Designing an antibody against a NOMO1-like protein

The target is BOS complex subunit NOMO1-like from the gibbon Hylobates moloch, possibly a single domain of it. Its sequence is: MGFSVIGRVLNGPEGDGVPEAVVTLNNQIKVKTKADGSFRLENITTGTYTIHAQKEHLYFETVTIKIAPNTPQLADIIATG

The site combines strands and loops, with basic, acidic and hydrophobic side chains. Facing it is an antibody Fv, which starts as: VH: EVQLVESGGGLVQPGGSLRLSCAASGFTVSERSMHWVRQAPGKGLEWVGWIYLEYGYIDYADSVKGRFTISADTSKNTAYLQMNSLRAEDTAVYYCARNGRGFHYWGQGTLVTVSS VL: DIQMTQSPSSLSASVGDRVTITCRASQDDELLVAWYQQKPGKAPKLLIYSTNKLHSGVPSRFSGSGSGTDFTLTISSLQPEDFATYYCQQNSYTPFTFGQGTKVEIK

Structure prediction before any mutation:
């Protein structure tokens, strides 16, 4: 049984959400962000995952994250250049 | 330090036009989404519209669509709200706001009164 | 368009009370909600972003929670400076709608 995870993609530490960015989990699950940069991943089980965001003209590093239950909200995914 | 200063409010007749300015400092207006929010006397907050130049987004609330136009001038680091075909119900304090994780930078507001 | 409906519209409370304000979205669109405090004649101030994250400089007595269509702002022990109007907002889909506001008044 999986749970839902929410995250947010930002254009810098003090930046806005990045709309319509593609967020990929373990190179398999893909979602697009909303206007505020938020996204939701469904049916996630406890574990360690790789996650990255893509948007034209922005750079994001791929990040390794640990996901656990209790409706986690991920650390923000922030463009680095 | 981030600052936003609205100007251009005043008294205008119904059917008239007015342009509001939101002068920004401490950031480049093209790199952040800029929002207009209004508040009629004694009423709640109403989102009016936004511009996010970097991604090419401009949009408006239905109540003002077709009458209001949002723009920005990067050389002056200023966002604008052009209000046409004004109605009495457009009477409000107009705020500009910069988004981030939420709207945490707001101007002081400028009053627009639409009255015969 | 997503409507955000706050309840109650107003409430009276004493210093020290626990205050809860609710905000209901018209659709379950996986929203993150922000909360704002506004005092008369002033611009709103951000309290909570991303549903449950406290904005820098905001006292820890403020907290947010919720998911789906139901969101709450809680003030754990009301202080004299907390008498104000509070608004929720969604920023996920245009128009970025606010709730109608909840006025918190002294009893």
């Amino acid at each position: 049984m999986g749970f839902s995870v929410i995250g947010r993609v930002l254009n810098g530490p003090e930046g806005d959400g990045v709309p319509e960015a593609v967020v990929t989990l373990n190179n398999q699950i893909k979602v697009k962000t909303k206007a505020d940069g938020s996204f939701r991943l469904e049916n996630i089980t406890t574990g360690t995952y790789t996650i990255h965001a893509q948007k034209e003209h922005l750079y994001f590093e791929t990040v390794t994250i640990k996901i656990a239950p209790n409706t986690p909200q991920l650390a923000d995914i922030i463009a680095t250049g | 330090e981030v600052q936003l200063v609205e100007s251009g409010g005043g008294l205008v007749q119904p059917g008239g036009s007015l342009r509001l300015s939101c002068a920004a400092s401490g950031f480049t207006v093209s790199e952040r989404s800029m929002h207009w929010v209004r508040q009629a006397p004694g009423k709640g907050l109403e989102w009016v519209g936004w511009i996010y130049l970097e991604y090419g987004y401009i949009d408006y609330a239905d109540s003002v669509k077709g009458r209001f136009t949002i723009s920005a001038d990067t050389s002056k680091n200023t966002a604008y709200l052009q209000m046409n075909s004004l109605r009495a119900e457009d009477t409000a304090v107009y705020y500009c706001a910069r988004n981030g994780r939420g709207f945490h930078y707001w101007g002081q507001g400028t009053l627009v009164t639409v009255s015969s | 368009d997503i409507q955000m409906t706050q309840s109650p519209s107003s409430l009276s409370a004493s210093v020290g009370d626990r205050v809860t304000i609710t905000c209901r979205a018209s659709q379950d669109d996986e929203l993150l909600v922000a909360w704002y405090q506004q005092k008369p004649g002033k611009a709103p101030k951000l309290l909570i972003y991303s549903t449950n994250k406290l904005h820098s400089g905001v006292p820890s007595r403020f907290s947010g929670s919720g998911s789906g269509t139901d969101f709450t702002l809680t003030i754990s022990s009301l202080q004299p400076e907390d008498f104000a109007t509070y608004y929720c907002q969604q920023n996920s889909y245009t128009p970025f709608t606010f709730g109608q506001g909840t006025k918190v008044e002294i009893k």

HC and LC mark the antibody's heavy and light chains, and residues without a prefix belong to the target. Numbering is sequential along each chain. All complexes here are computed models, so every contact and outcome is a prediction rather than a measurement. Each step begins from the best design so far, and only improvements are kept.

Problem: Does HC R101S do anything to predicted binding at all?

Solution: Yes, it weakens it. In CDR-H3, HC R101 rests against L10 and hydrogen bonds to the backbone of P13, while its own backbone bonds to R8. Serine is probably too short to cover that surface, though the variant has no reliable placement to confirm this.

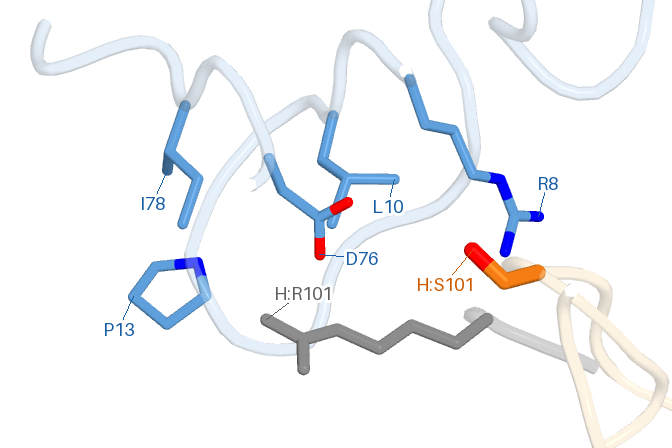
HC R101S overlaid on the earlier pose near R8, L10 and P13, with the old side chain gray, the new one orange and target residues blue. Each close-up shows one of several predicted models, with close polar atoms joined by dashes; a bond that most other predictions lack is treated as absent in the text.

Problem: In what direction, if any, would LC E30F/N91D move modelled binding?

Solution: Sharply downward. LC E30 in CDR-L1 forms a salt bridge with K34, and LC N91 in CDR-L3 pairs backbone to backbone with D36. The variant's position is uncertain. An aspartate beside D36 may be repelled, but this step cannot separate the changes.

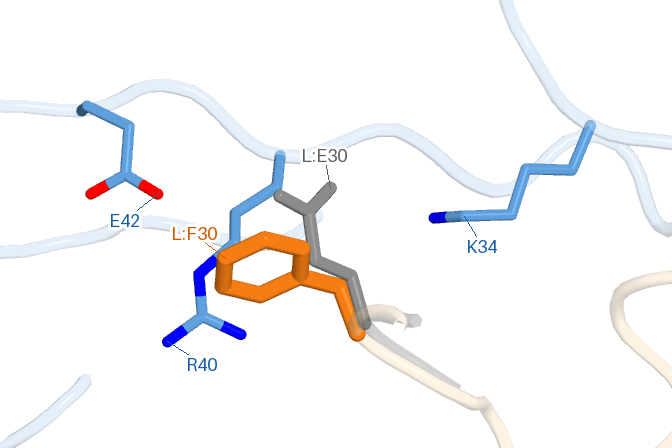
LC E30F overlaid on the earlier pose, with K34, R40 and E42.

Problem: Does LC D29S/Y93W reduce predicted binding?

Solution: No, binding roughly holds. LC position 29 in CDR-L1 only grazes K34 either way, and in CDR-L3 tryptophan lies against K34 as tyrosine does. One aromatic ring seems to substitute for another. HC N99 gains a hydrogen bond to D16, but without a clear benefit, neither change stays.

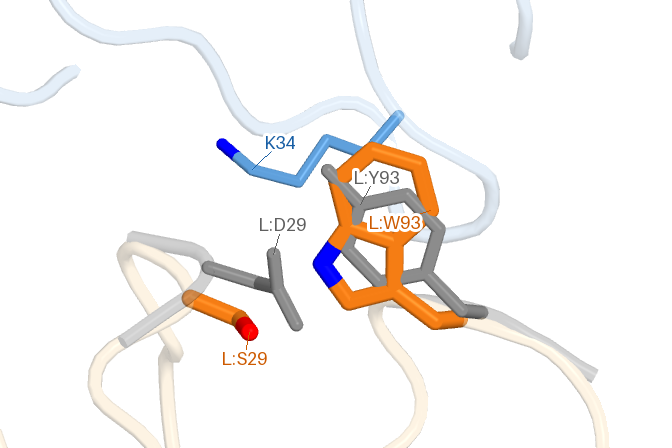
LC D29S/Y93W beside K34.

Problem: Which way does the expected affinity move with HC R32N/Y57N?

Solution: Far downward. HC R32 in CDR-H1 covers G15, and HC Y57 in CDR-H2 leans on P19. Rings pack well against proline, and short, polar asparagines may leave both spots uncovered. With no dependable model of this complex, either change could be responsible.

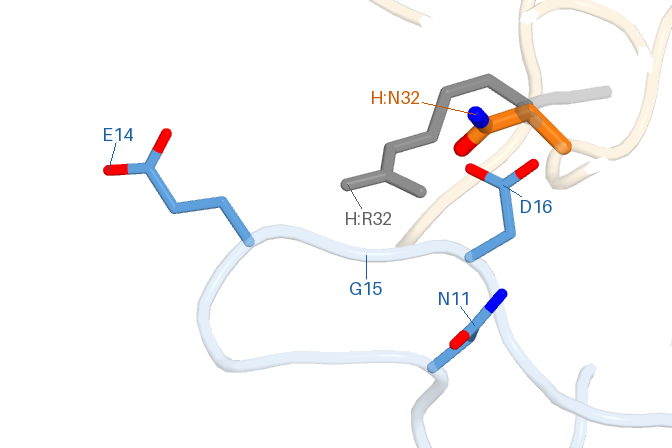
HC R32N with N11, E14, G15 and D16.

Problem: Does LC S50D have any effect on computed binding?

Solution: Yes, it weakens it greatly. LC S50 in CDR-L2 hydrogen bonds to R8. Aspartate might seem a natural partner for arginine, yet the variant finds no convincing fit. Perhaps the carboxylate lacks the room or geometry to repay the cost of shedding its water.

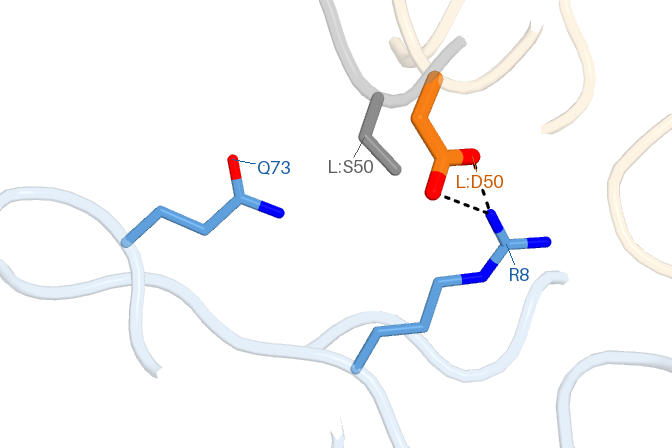
LC S50D with R8 and Q73.

Problem: In what direction, if any, would LC Y49P/S92D shift predicted binding?

Solution: Steeply downward. Framework residue LC Y49 hardly reaches R8, whereas LC S92 in CDR-L3 touches K34 and hydrogen bonds with A35 and D36. The new contacts are unresolved. Proline could distort the framework, aspartate could repel D36, or both.

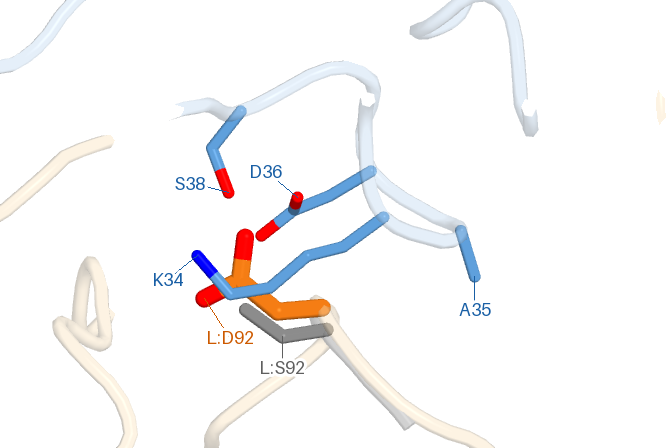
LC S92D overlaid on the earlier pose, with K34, A35, D36 and S38.

Problem: Does LC F96S lower modelled binding?

Solution: No, it stays about level. LC F96 in CDR-L3 sits against A35, while serine makes no lasting contact. New packing elsewhere, HC N99 on D16 and LC E30 on I6, may compensate, or the ring may simply contribute little. The starting design remains the best design so far.

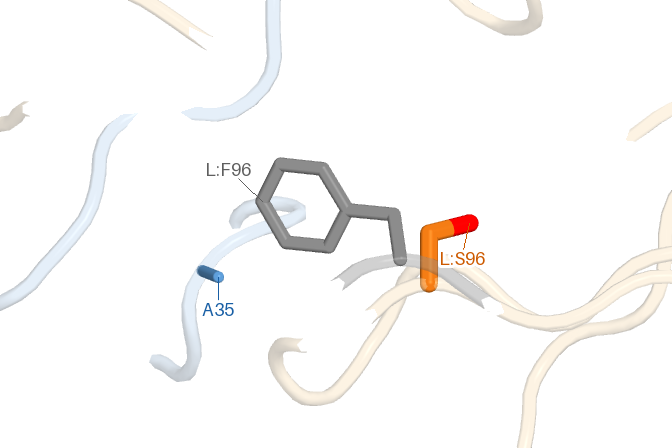
LC F96S beside A35.

Problem: Which direction does the predicted affinity take with HC Y55F?

Solution: Upward. The CDR-H2 tyrosine contacts P19 and K55, while phenylalanine settles against V18, K55 and L58. Removing the hydroxyl plausibly suits this largely hydrophobic patch. HC R32 also gains a hydrogen bond to the backbone of N11. The change is carried forward.

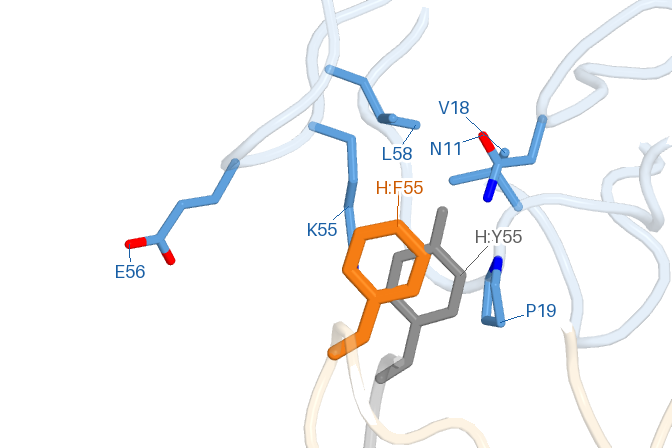
HC Y55F with V18, P19, K55 and L58.

Problem: Does HC R98H with LC Y93D do anything to expected binding?

Solution: Yes, it weakens it. LC D93 gains a salt bridge with K34, as does LC D29. In CDR-H3, however, histidine gives up the hydrogen bond from HC R98 to the backbone of E14, and HC R101 loses its bond to R8. The losses appear to outweigh the new charge pairs.

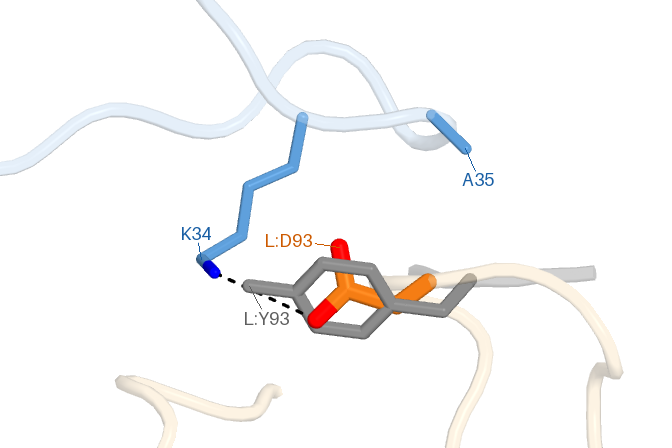
LC Y93D with K34 and A35.

Problem: Where, if anywhere, would HC S33G move computed binding?

Solution: Downward. HC S33 in CDR-H1 holds D16 through both its backbone and its hydroxyl. Glycine keeps only the backbone bond. The missing hydroxyl is the likely cost, perhaps along with a looser loop, even though HC R32 now rests against D16.

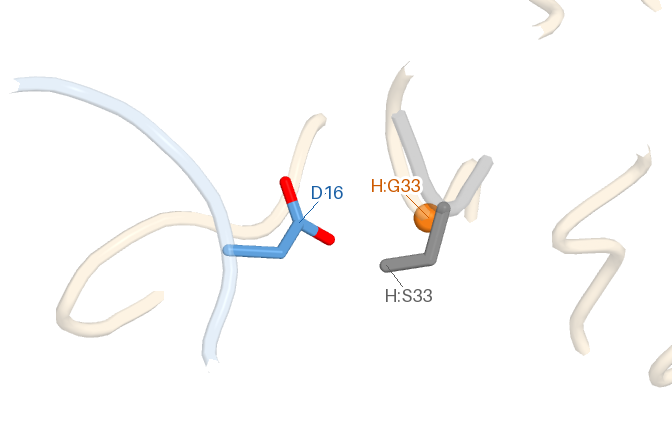
HC S33G beside D16.

Problem: Does HC R98Y with LC L32R reduce predicted binding?

Solution: Yes, severely. The arginine that bonds to the backbone of E14 is gone, and a positive charge replaces LC L32, a CDR-L1 residue lying against R8 and S38. Repulsion from R8 is plausible, but there is no trustworthy structure, and neither change is tested alone.

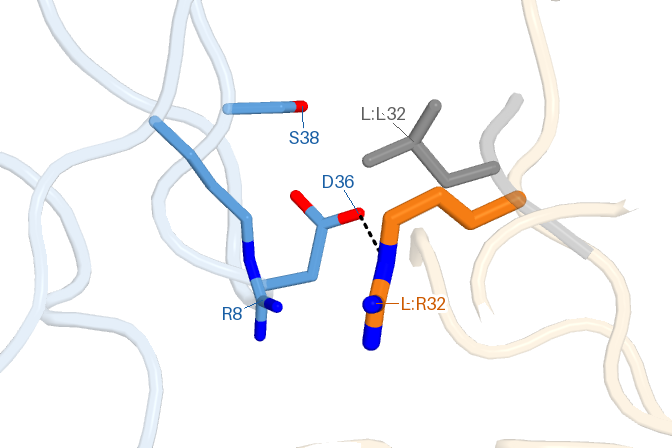
LC L32R with R8, D36 and S38.

Problem: Which way does the modelled affinity go with HC Y57K plus LC E30F?

Solution: Upward. HC K57 keeps the contact with P19 and replaces tyrosine's hydrogen bonds to E20 and K55 with a salt bridge to E20. LC F30 gives up salt bridges to K34 and R40, but lies against I6 and R40, keeps the backbone bond to K34, and removes a negative charge near E42.

Both changes are kept, and either could supply the gain. Since LC E30F is acceptable here, LC N91D becomes the likelier cause of their earlier joint decline.

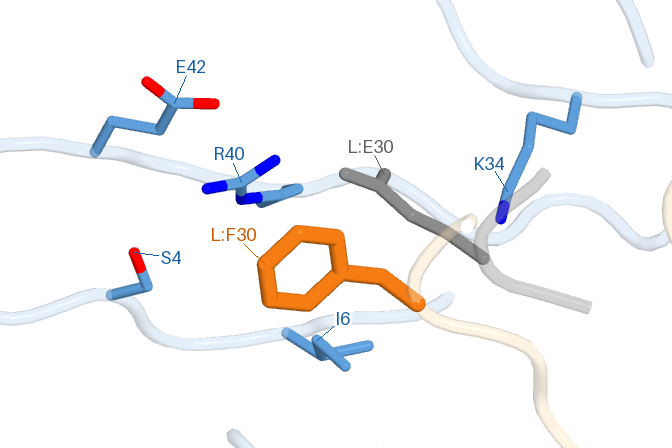
LC E30F with I6, K34, R40 and E42.

Problem: Does HC R32Y/H104K affect predicted binding at all?

Solution: Yes, it weakens it. HC Y32 still covers G15 and bonds to the backbone of E14, while HC K104 adds a salt bridge to E14 from a previously unengaged CDR-H3 position. Meanwhile, HC R98 loses its bond to E14, and HC Y52 its bond to D16. The newcomers may displace more useful interactions.

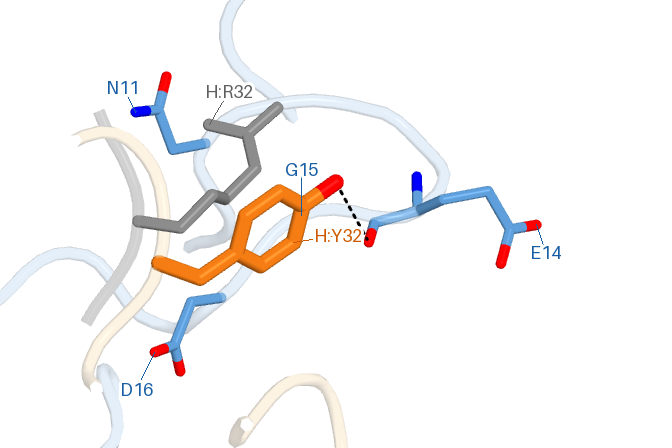
HC R32Y with N11, E14, G15 and D16.

Problem: In what direction, if any, would HC R32N with LC F30Y move expected binding?

Solution: Neither way; it stays about the same. LC Y30 reproduces the phenylalanine's contacts with I6, R40 and K34, while HC N32 lets go of G15. Neither is kept. This tolerance suggests that HC Y57N accounts for more of the earlier drop with HC R32N/Y57N, although the backgrounds differ.

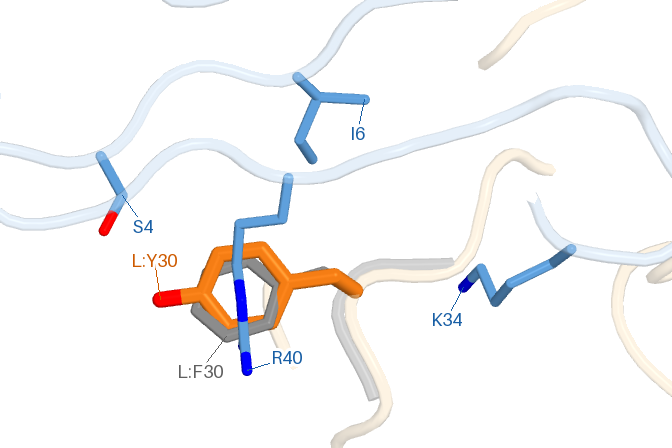
LC F30Y with I6, K34 and R40.

Problem: Does LC L32Y reduce computed binding?

Solution: Yes, it does. Leucine fits against I6 and S38. Tyrosine keeps both, reaches R8 and hydrogen bonds to Q73, so the contacts alone do not explain the decline. The larger ring may crowd this spot.

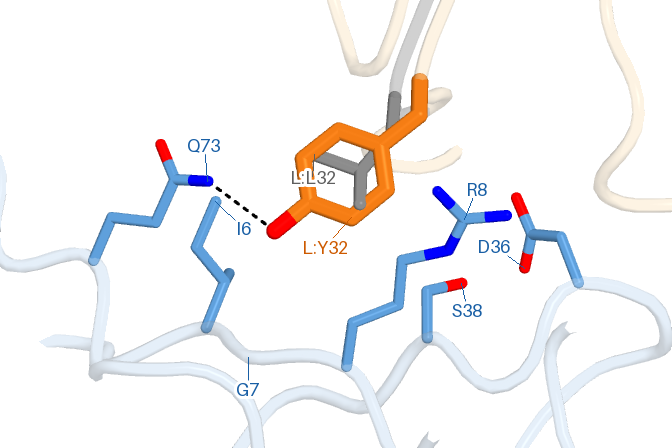
LC L32Y with I6, R8, S38 and Q73.

Problem: Which direction does the predicted affinity move with LC F30K/L31T?

Solution: Downward, by a wide margin. LC F30 lies across I6 and R40, while its neighbor LC L31 only brushes K34. The variant cannot be placed with confidence. Losing the ring and adding positive charge near K34 and R40 is a likely cause, though threonine could also reshape the loop.

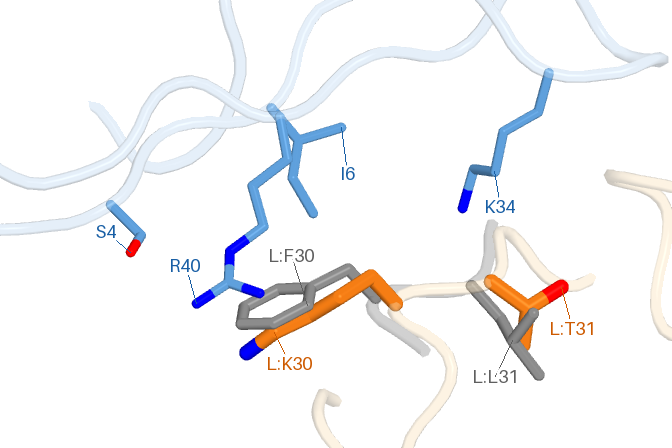
LC F30K/L31T overlaid on the earlier pose, with I6, K34 and R40.

Problem: Does HC E54M with LC K53N do anything to modelled binding?

Solution: Yes, it strengthens it. In CDR-H2, methionine trades a hydrogen bond to N11 for glancing contact with N11 and L58. In CDR-L2, LC position 53 scarcely meets Q73 before or after. These contacts explain little, so the benefit may be indirect: HC R98 gains a salt bridge with E14, and HC R32 bonds to the backbone of G15. Both changes join the best design so far.

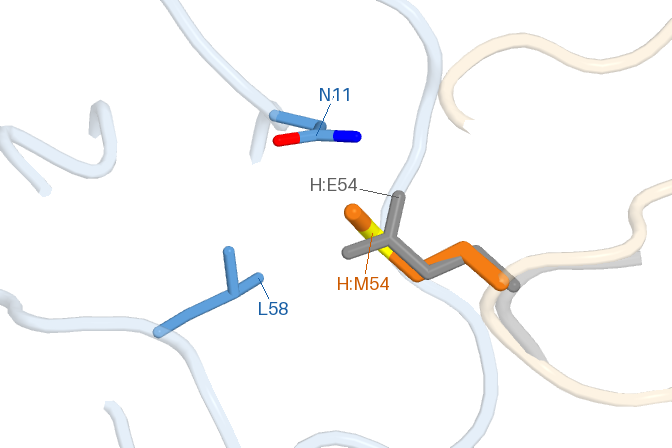
HC E54M with N11 and L58.

Problem: In what direction, if any, would HC N99G move predicted binding?

Solution: It stays roughly put. Glycine loses this CDR-H3 position's hydrogen bond to D16, and the salt bridge from HC R98 to E14 goes too. HC G100 gains a backbone bond to R8, which may help offset the losses. The change is not kept.

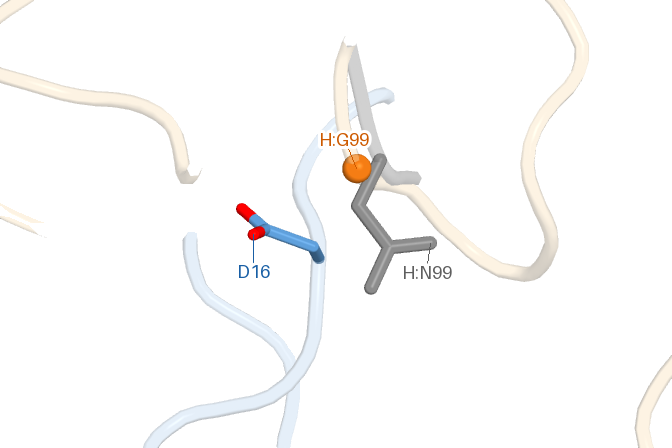
HC N99G beside D16.

The best design overall carries HC E54M/Y55F/Y57K and LC E30F/K53N. Its interface is modelled with confidence, and it is predicted to bind far better than the start. Its sequence is: VH: EVQLVESGGGLVQPGGSLRLSCAASGFTVSERSMHWVRQAPGKGLEWVGWIYLMFGKIDYADSVKGRFTISADTSKNTAYLQMNSLRAEDTAVYYCARNGRGFHYWGQGTLVTVSS VL: DIQMTQSPSSLSASVGDRVTITCRASQDDFLLVAWYQQKPGKAPKLLIYSTNNLHSGVPSRFSGSGSGTDFTLTISSLQPEDFATYYCQQNSYTPFTFGQGTKVEIK

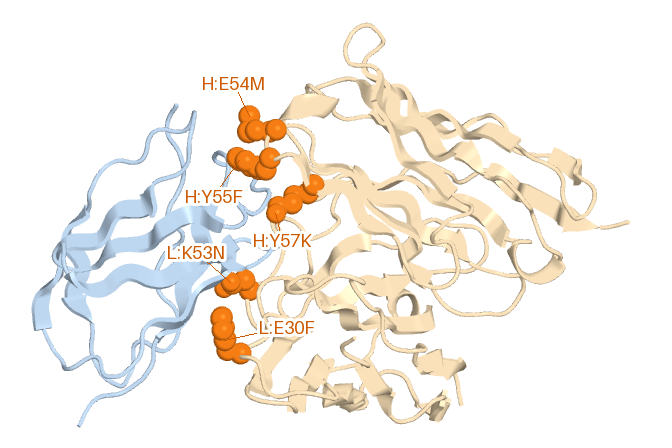
The final complex, with the target pale blue, the binder pale orange and side chains that differ from the start as orange spheres.

So what does this target want? Along its loops, the predictions favor phenylalanine at HC 55 against V18, P19, K55 and L58, serine at HC 33 to hydrogen bond with D16, and arginine at HC 101 to reach L10, P13 and, in the final model, D76. Paired changes give less direct support for lysine at HC 57 beside E20, arginine at HC 98 beside E14, and methionine at HC 54 together with asparagine at LC 53.

Along the strands, they favor an aromatic ring at LC 30 over I6 and R40, leucine at LC 32 against I6 and S38, and a small, neutral serine at LC 50 beside R8. LC N91 and LC S92 hold the A35 and D36 turn and appear best left uncharged. LC 93 seems to accept another aromatic ring, and LC 96 tolerates serine.

The predictions disfavor aspartate at LC 50 and extra bulk at LC 32, and probably also acids facing D36 and positive charges at LC 30 or LC 32. An added salt bridge or hydrogen bond does not guarantee better predicted binding, so weigh each against what the rest of the interface gives up.